Substitutions in a minibinder directed at a clostridial ComF family protein

The target is a ComF family protein from Clostridia, with the sequence: MVFVNEAWNQTGDIVVYSNYHKYWLDRERKIKNPLFDVYSGKILDLKEGKMSAVQYFYQLLDPEIRRGVTICVVPSSNSEIKESGIGKLGEMLAGNGRKNKVYFLRRNKSIDKLATGGNRSMETHMKSISTVLDMDIDNDIVLLMDDVTTTGNSLYACKEILLQNGAREVEMFALGKAI

The starting minibinder has the sequence: MKVEVLYRDKNMKIKLIEEDDGTYEMVVTLRDKKGKEHEARLFYDKNGKPELLNAFEIMDDLKDLGFKNMKELKKFLLEVVDELKKELGLSAIR

In silico complex, binder last:
Amino acid sequence: MVFVNEAWNQTGDIVVYSNYHKYWLDRERKIKNPLFDVYSGKILDLKEGKMSAVQYFYQLLDPEIRRGVTICVVPSSNSEIKESGIGKLGEMLAGNGRKNKVYFLRRNKSIDKLATGGNRSMETHMKSISTVLDMDIDNDIVLLMDDVTTTGNSLYACKEILLQNGAREVEMFALGKAI
Amino acid sequence: MKVEVLYRDKNMKIKLIEEDDGTYEMVVTLRDKKGKEHEARLFYDKNGKPELLNAFEIMDDLKDLGFKNMKELKKFLLEVVDELKKELGLSAIR
Repeated sequence: MVFVNEAWNQTGDIVVYSNYHKYWLDRERKIKNPLFDVYSGKILDLKEGKMSAVQYFYQLLDPEIRRGVTICVVPSSNSEIKESGIGKLGEMLAGNGRKNKVYFLRRNKSIDKLATGGNRSMETHMKSISTVLDMDIDNDIVLLMDDVTTTGNSLYACKEILLQNGAREVEMFALGKAI
Repeated sequence: MKVEVLYRDKNMKIKLIEEDDGTYEMVVTLRDKKGKEHEARLFYDKNGKPELLNAFEIMDDLKDLGFKNMKELKKFLLEVVDELKKELGLSAIR
């Protein structure tokens, strides 16, 4: 079990903390999204790697996640980003009585050269993700985290890779679902 | 730049591809009992952890190669990487 709240332990479903509302409805015409809220702003701060946002989400999530859980994050779609805001959050959570395998999943440029442009299907995601060879997740109970999800394809792809690598259980979590 | 094919035995060959930035791609070709070849593609730099680039593809090959699970394959590949580093003077240390 990953979560303290048993209602959050839903095999096969993505646990979403709240909705994410993008800042611009139309950036070129400077039309702002009236649904943009403080929570969405915190997610943007997290994406920029701001430690105040990392700390904010840590305080929200730490009581909800059981000790001994392995923390992994969905790698950035940009293979040049080595550390992400969600990764920093994952490292902080792992540092409190949990297992740190935050960067087990990597986005690799060599694989990206083979992907078809614009296709973000689950299969395309799986082909673009490498695993750290000397990091073992066999029999781990894993929390797999992402900052914002749309279709869920990144999370589903990463979960499948984790299960193929021997994870006992994988719970998928996103801070926000883009509406 | 490349360092050419290195045979380890009749069922395994290694192709090492050195990039201009000092990183490596290693293609480990394994022959199963039926003579079919399977590839594990690895990424490595001298200061970083090796990565398995094609886990998605080689996962379907585990049974044919005689591996019980991905953990066994990864352990085998780590031994190959460690032995190659010794032979070529490649080190994960800096």

Every structure and outcome described here reflects a computed picture of the interface, and none comes from an experiment.

The first variant changes P to R at position 50 of the starting binder, the initial reference, and is expected to hurt. This loop proline rests against target L133 and shares a backbone hydrogen bond with it. With arginine, the binder cannot be placed reliably, perhaps because the rigid ring holds the loop in shape for that bond.

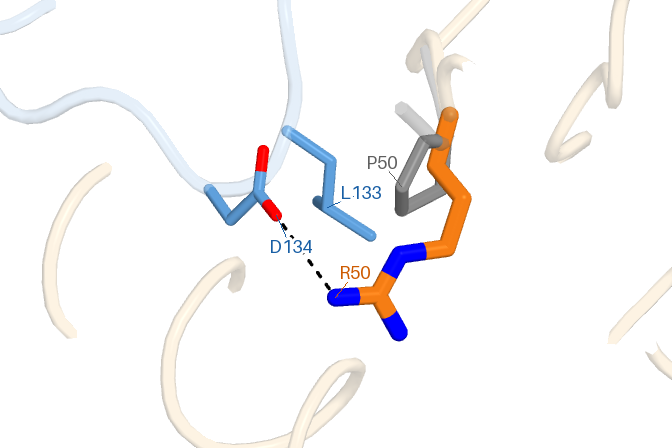
P to R at position 50 near target L133 and D134, with the old side chain gray, the new one orange and target residues blue. Here and below, any dashes link polar atoms that lie close in one sampled model; only those that persist from model to model count as bonds in the text.

Combining E to Q at position 51, F to G at position 56 and M to E at position 70 is expected to hurt greatly. In the reference, binder E51 forms a salt bridge with target R106, while the binder's helices set F56 against target M126 and K127, and M70 against target N165. The variant has no dependable binding mode. Glycine removes an aromatic surface and tends to destabilize helices, but no single substitution can be blamed.

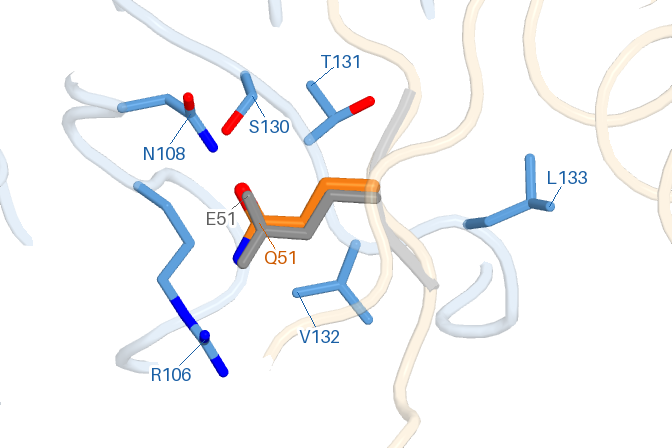
E to Q at position 51, overlaid on the reference pose, near target R106, N108 and S130.

Together, L to N at position 52, K to Y at position 74 and L to Y at position 77 are expected to hurt. Binder L52 pairs its backbone with target T131. On the binder's second helix, K74 and L77 touch target L133, and K74 also donates hydrogen bonds to target N165 and the backbone of V132 and M135. No clear complex emerges for the variant; crowding by the tyrosines is one possible cause.

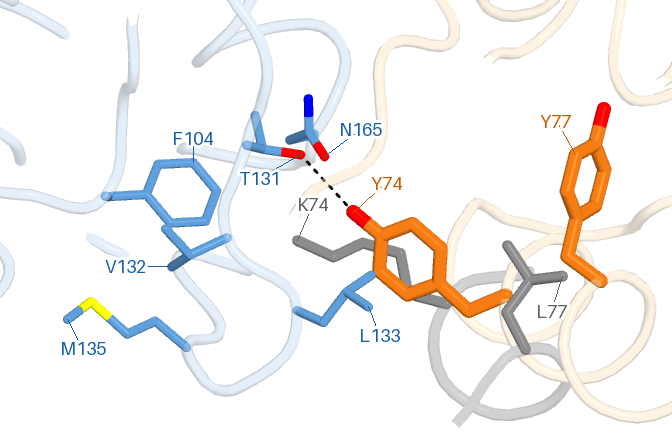
K to Y at position 74 and L to Y at position 77, near target L133, M135 and N165.

A variant with R to K at position 41, E to D at position 51 and K to M at position 74 is expected to hurt badly. Binder R41 only grazes target S110, whereas E51 engages target R106, N108 and S130. Aspartate has a shorter reach, and methionine cannot supply the hydrogen bonds of binder K74. Either might explain why the placement becomes uncertain, but the effects are not separated.

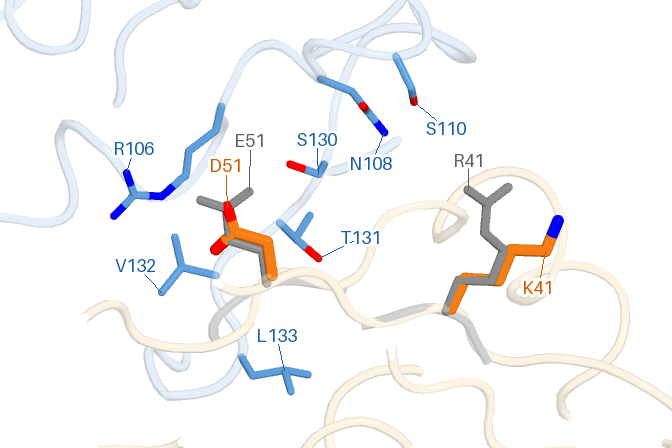
E to D at position 51 and R to K at position 41, near target R106, N108 and S110.

On its own, E to K at position 51 is expected to help greatly. The salt bridge to target R106 disappears, and the binder's fifth strand slips by one residue along the target strand. The backbone bond to target L133 passes from binder P50 to K51, and the bond to target T131 from binder L52 to L53. Binder L52 now lies against target R106 and S130, and binder F43 replaces L53 beside target N108. The benefit probably comes from this new register, since the lysine forms no new charge pair. This variant becomes the reference.

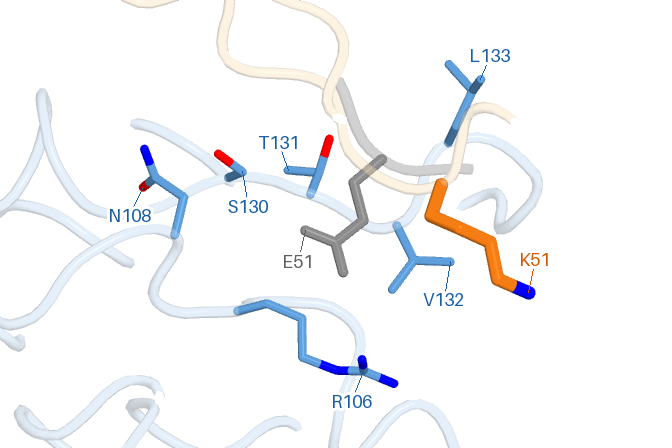
E to K at position 51, near target R106, T131 and L133.

Changing L to P at position 53 is expected to hurt severely. Binder L53 hydrogen-bonds through its backbone to target T131 and leans on target L133. Proline lacks an amide hydrogen and fits poorly within a strand, which likely explains why no trustworthy pose remains.

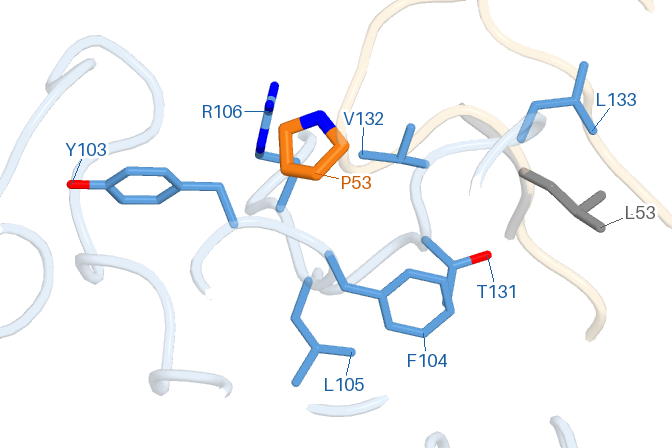
L to P at position 53, overlaid on the reference pose, near target T131, V132 and L133.

The substitution N to D at position 54 is expected to hurt considerably. Binder N54 hydrogen-bonds to the target backbone at K127 and I129, while aspartate merely brushes that region. Although similar in size, aspartate cannot donate to backbone carbonyls, and this is the probable defect. A salt bridge gained between binder K71 and target D136 does not compensate.

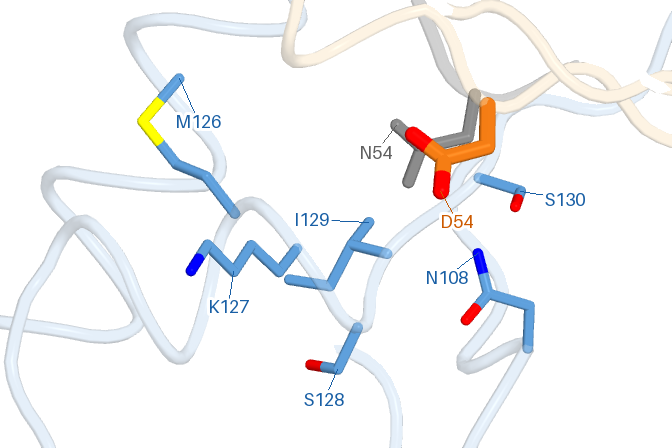
N to D at position 54, near target K127, I129 and S130.

Exchanging K to R at position 51 is expected to hurt. The arginine lies against target T131, V132 and the similarly charged R106. The old register returns, pairing binder P50 and L52 with target L133 and T131, respectively, and L52 loses its side-chain contacts. Positive charge alone therefore seems insufficient to explain the advantage of lysine.

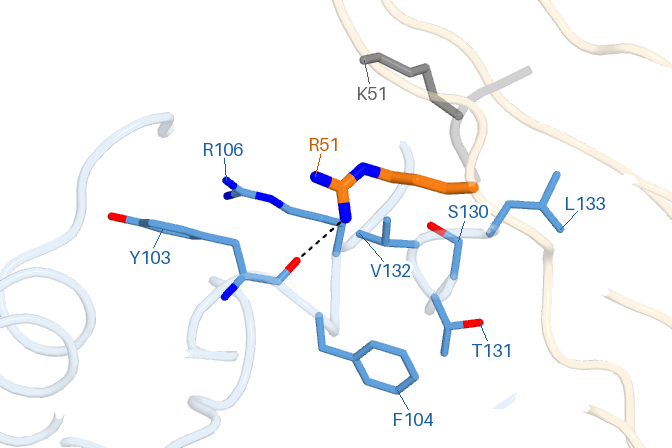
K to R at position 51, near target R106, T131 and V132.

Introducing L to Y at position 53, F to L at position 56 and L to I at position 78 is expected to hurt a great deal. Binder Y53 keeps the backbone pairing with target T131, and both it and I78 contact target L133. Binder L56, however, loses the phenylalanine's hold on target E123, M126 and K127, and binder N54 loses its bond to K127. This casts suspicion on position 56 without isolating it.

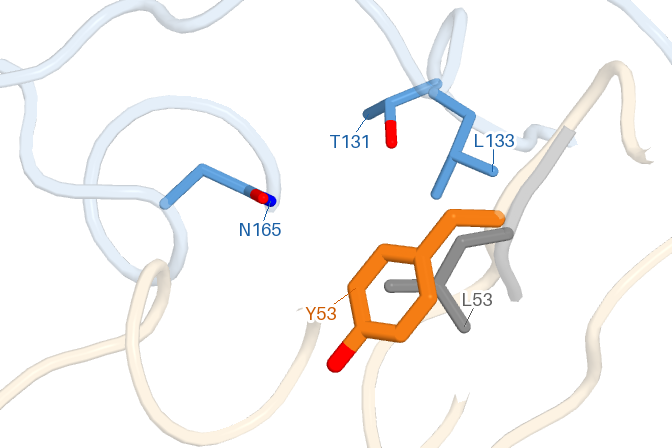
L to Y at position 53, near target T131, L133 and N165.

Little difference is expected from L to I at position 42. This residue on the binder's fourth strand gives up most of its contact with target L133, suggesting that the contact is dispensable. The reference keeps leucine.

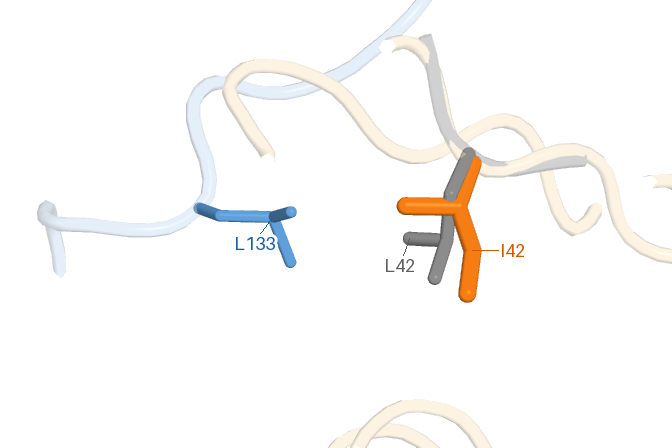
L to I at position 42, near target L133.

Reversing a charge with K to D at position 74 is expected to hurt. Aspartate still touches target L133, but the hydrogen bond to target N165 is lost, even as binder K71 gains a salt bridge to target D136. The site appears to suit a long hydrogen-bond donor.

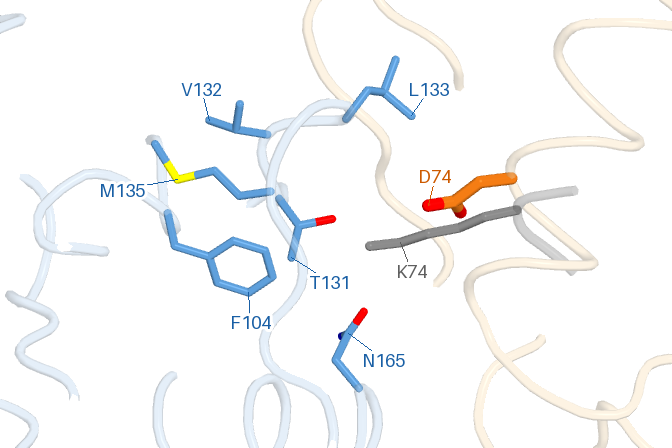
K to D at position 74, near target L133, M135 and N165.

The change L to V at position 78 is expected to hurt sharply. Binder L78 has only marginal contact with target L133, yet the valine variant finds no reliable placement. The contacts do not explain this, although valine's weaker preference for helices may matter.

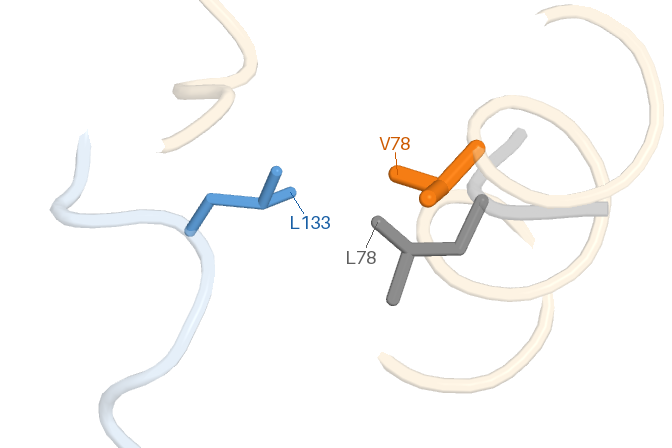
L to V at position 78, overlaid on the reference pose, near target L133.

Jointly, L to R at position 52, D to K at position 60 and M to Q at position 70 are expected to help. Binder R52 stays against target R106 and V132 and adds hydrogen bonds to target N108 and S130. Replacing binder D60 sacrifices a hydrogen bond to target Q164 but removes a negative charge near target E160. Binder Q70 preserves the contact with target N165 and adds a bond to its backbone. Elsewhere, binder K71 gains a salt bridge to target D136, while binder L42, F56 and M59 shed some contacts. Better polar matching plausibly underlies the gain, though the credit cannot be divided. All three substitutions enter the reference.

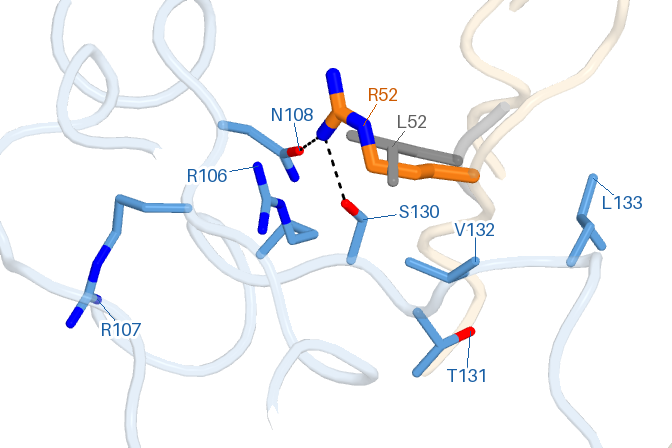
L to R at position 52, near target R106, N108, S130 and V132.

With D to E at position 64, essentially no change is expected. Neither residue makes a lasting contact with the target from this binder loop, and aspartate is retained.

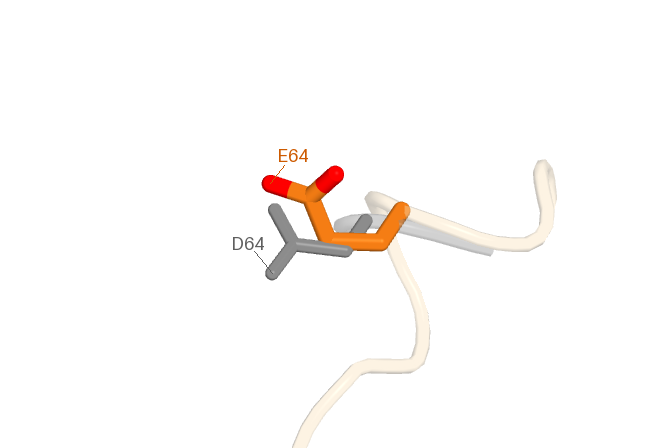
D to E at position 64, with no target residue close enough to be drawn.

Switching R to E at position 52 is expected neither to help nor to hurt appreciably. Glutamate keeps the contact with target R106 and the hydrogen bond to target S130, so the sign of the charge seems unimportant here. Arginine stays in the reference.

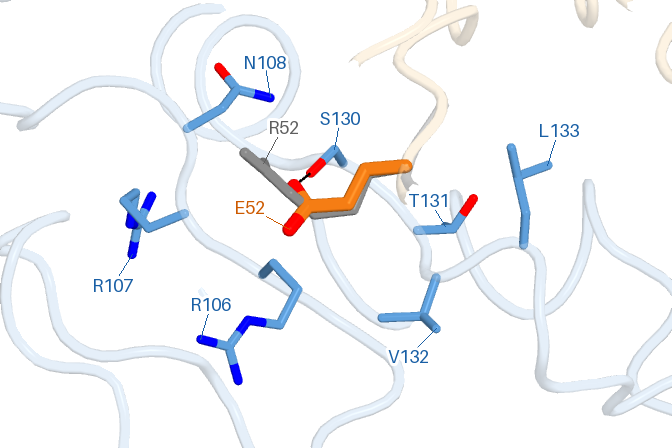
R to E at position 52, near target R106, N108 and S130.

A variant carrying F to K at position 56 is expected to hurt substantially. The ring of binder F56 covers target M126 and K127, and with lysine the binding mode is no longer well defined. Lost hydrophobic contact and a positive charge beside target K127 are both plausible causes.

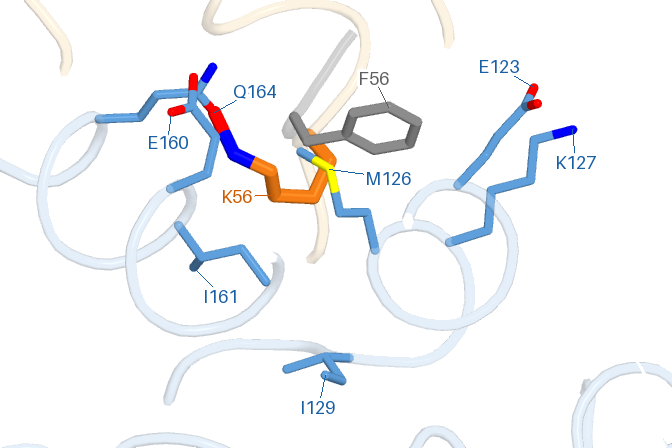
F to K at position 56, near target E123, M126 and K127.

The best design thus carries E to K at position 51, L to R at position 52, D to K at position 60 and M to Q at position 70. Relative to the start, these substitutions are expected to help greatly, and the interface is modelled with confidence.

Its sequence is: MKVEVLYRDKNMKIKLIEEDDGTYEMVVTLRDKKGKEHEARLFYDKNGKPKRLNAFEIMKDLKDLGFKNQKELKKFLLEVVDELKKELGLSAIR

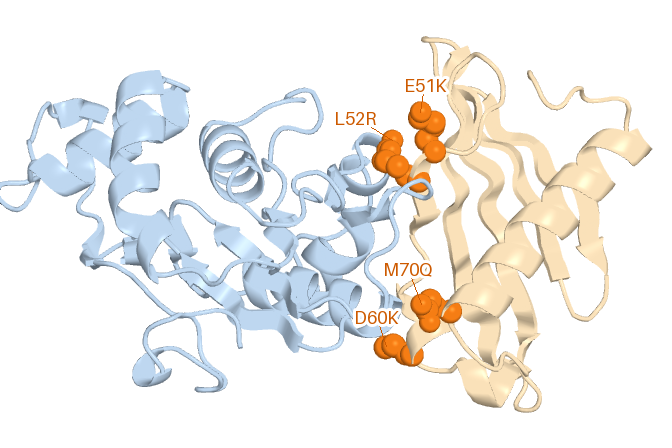
The whole final complex, with the target pale blue, the binder pale orange and side chains that differ from the start as orange spheres.

For this target, the predictions favor a binder strand whose positions 51 and 53 pair with the backbone of target L133 and T131. Along that strand they favor lysine at 51, a side chain of either charge at 52 that reaches target R106 and S130, leucine at 53, and asparagine at 54 as a donor to the target backbone. On the binder's helices, they favor phenylalanine at 56 against target M126 and K127, and lysine at 74 bonding to target N165. Binder Q70 and K60 are supported only as part of a combination, and the salt bridges from binder K49 and K71 to target D134, D136 and D138 are present but not directly tested. The predictions argue against arginine at 51, proline at 53, aspartate at 54 or 74, loss of the ring at 56, and valine at 78.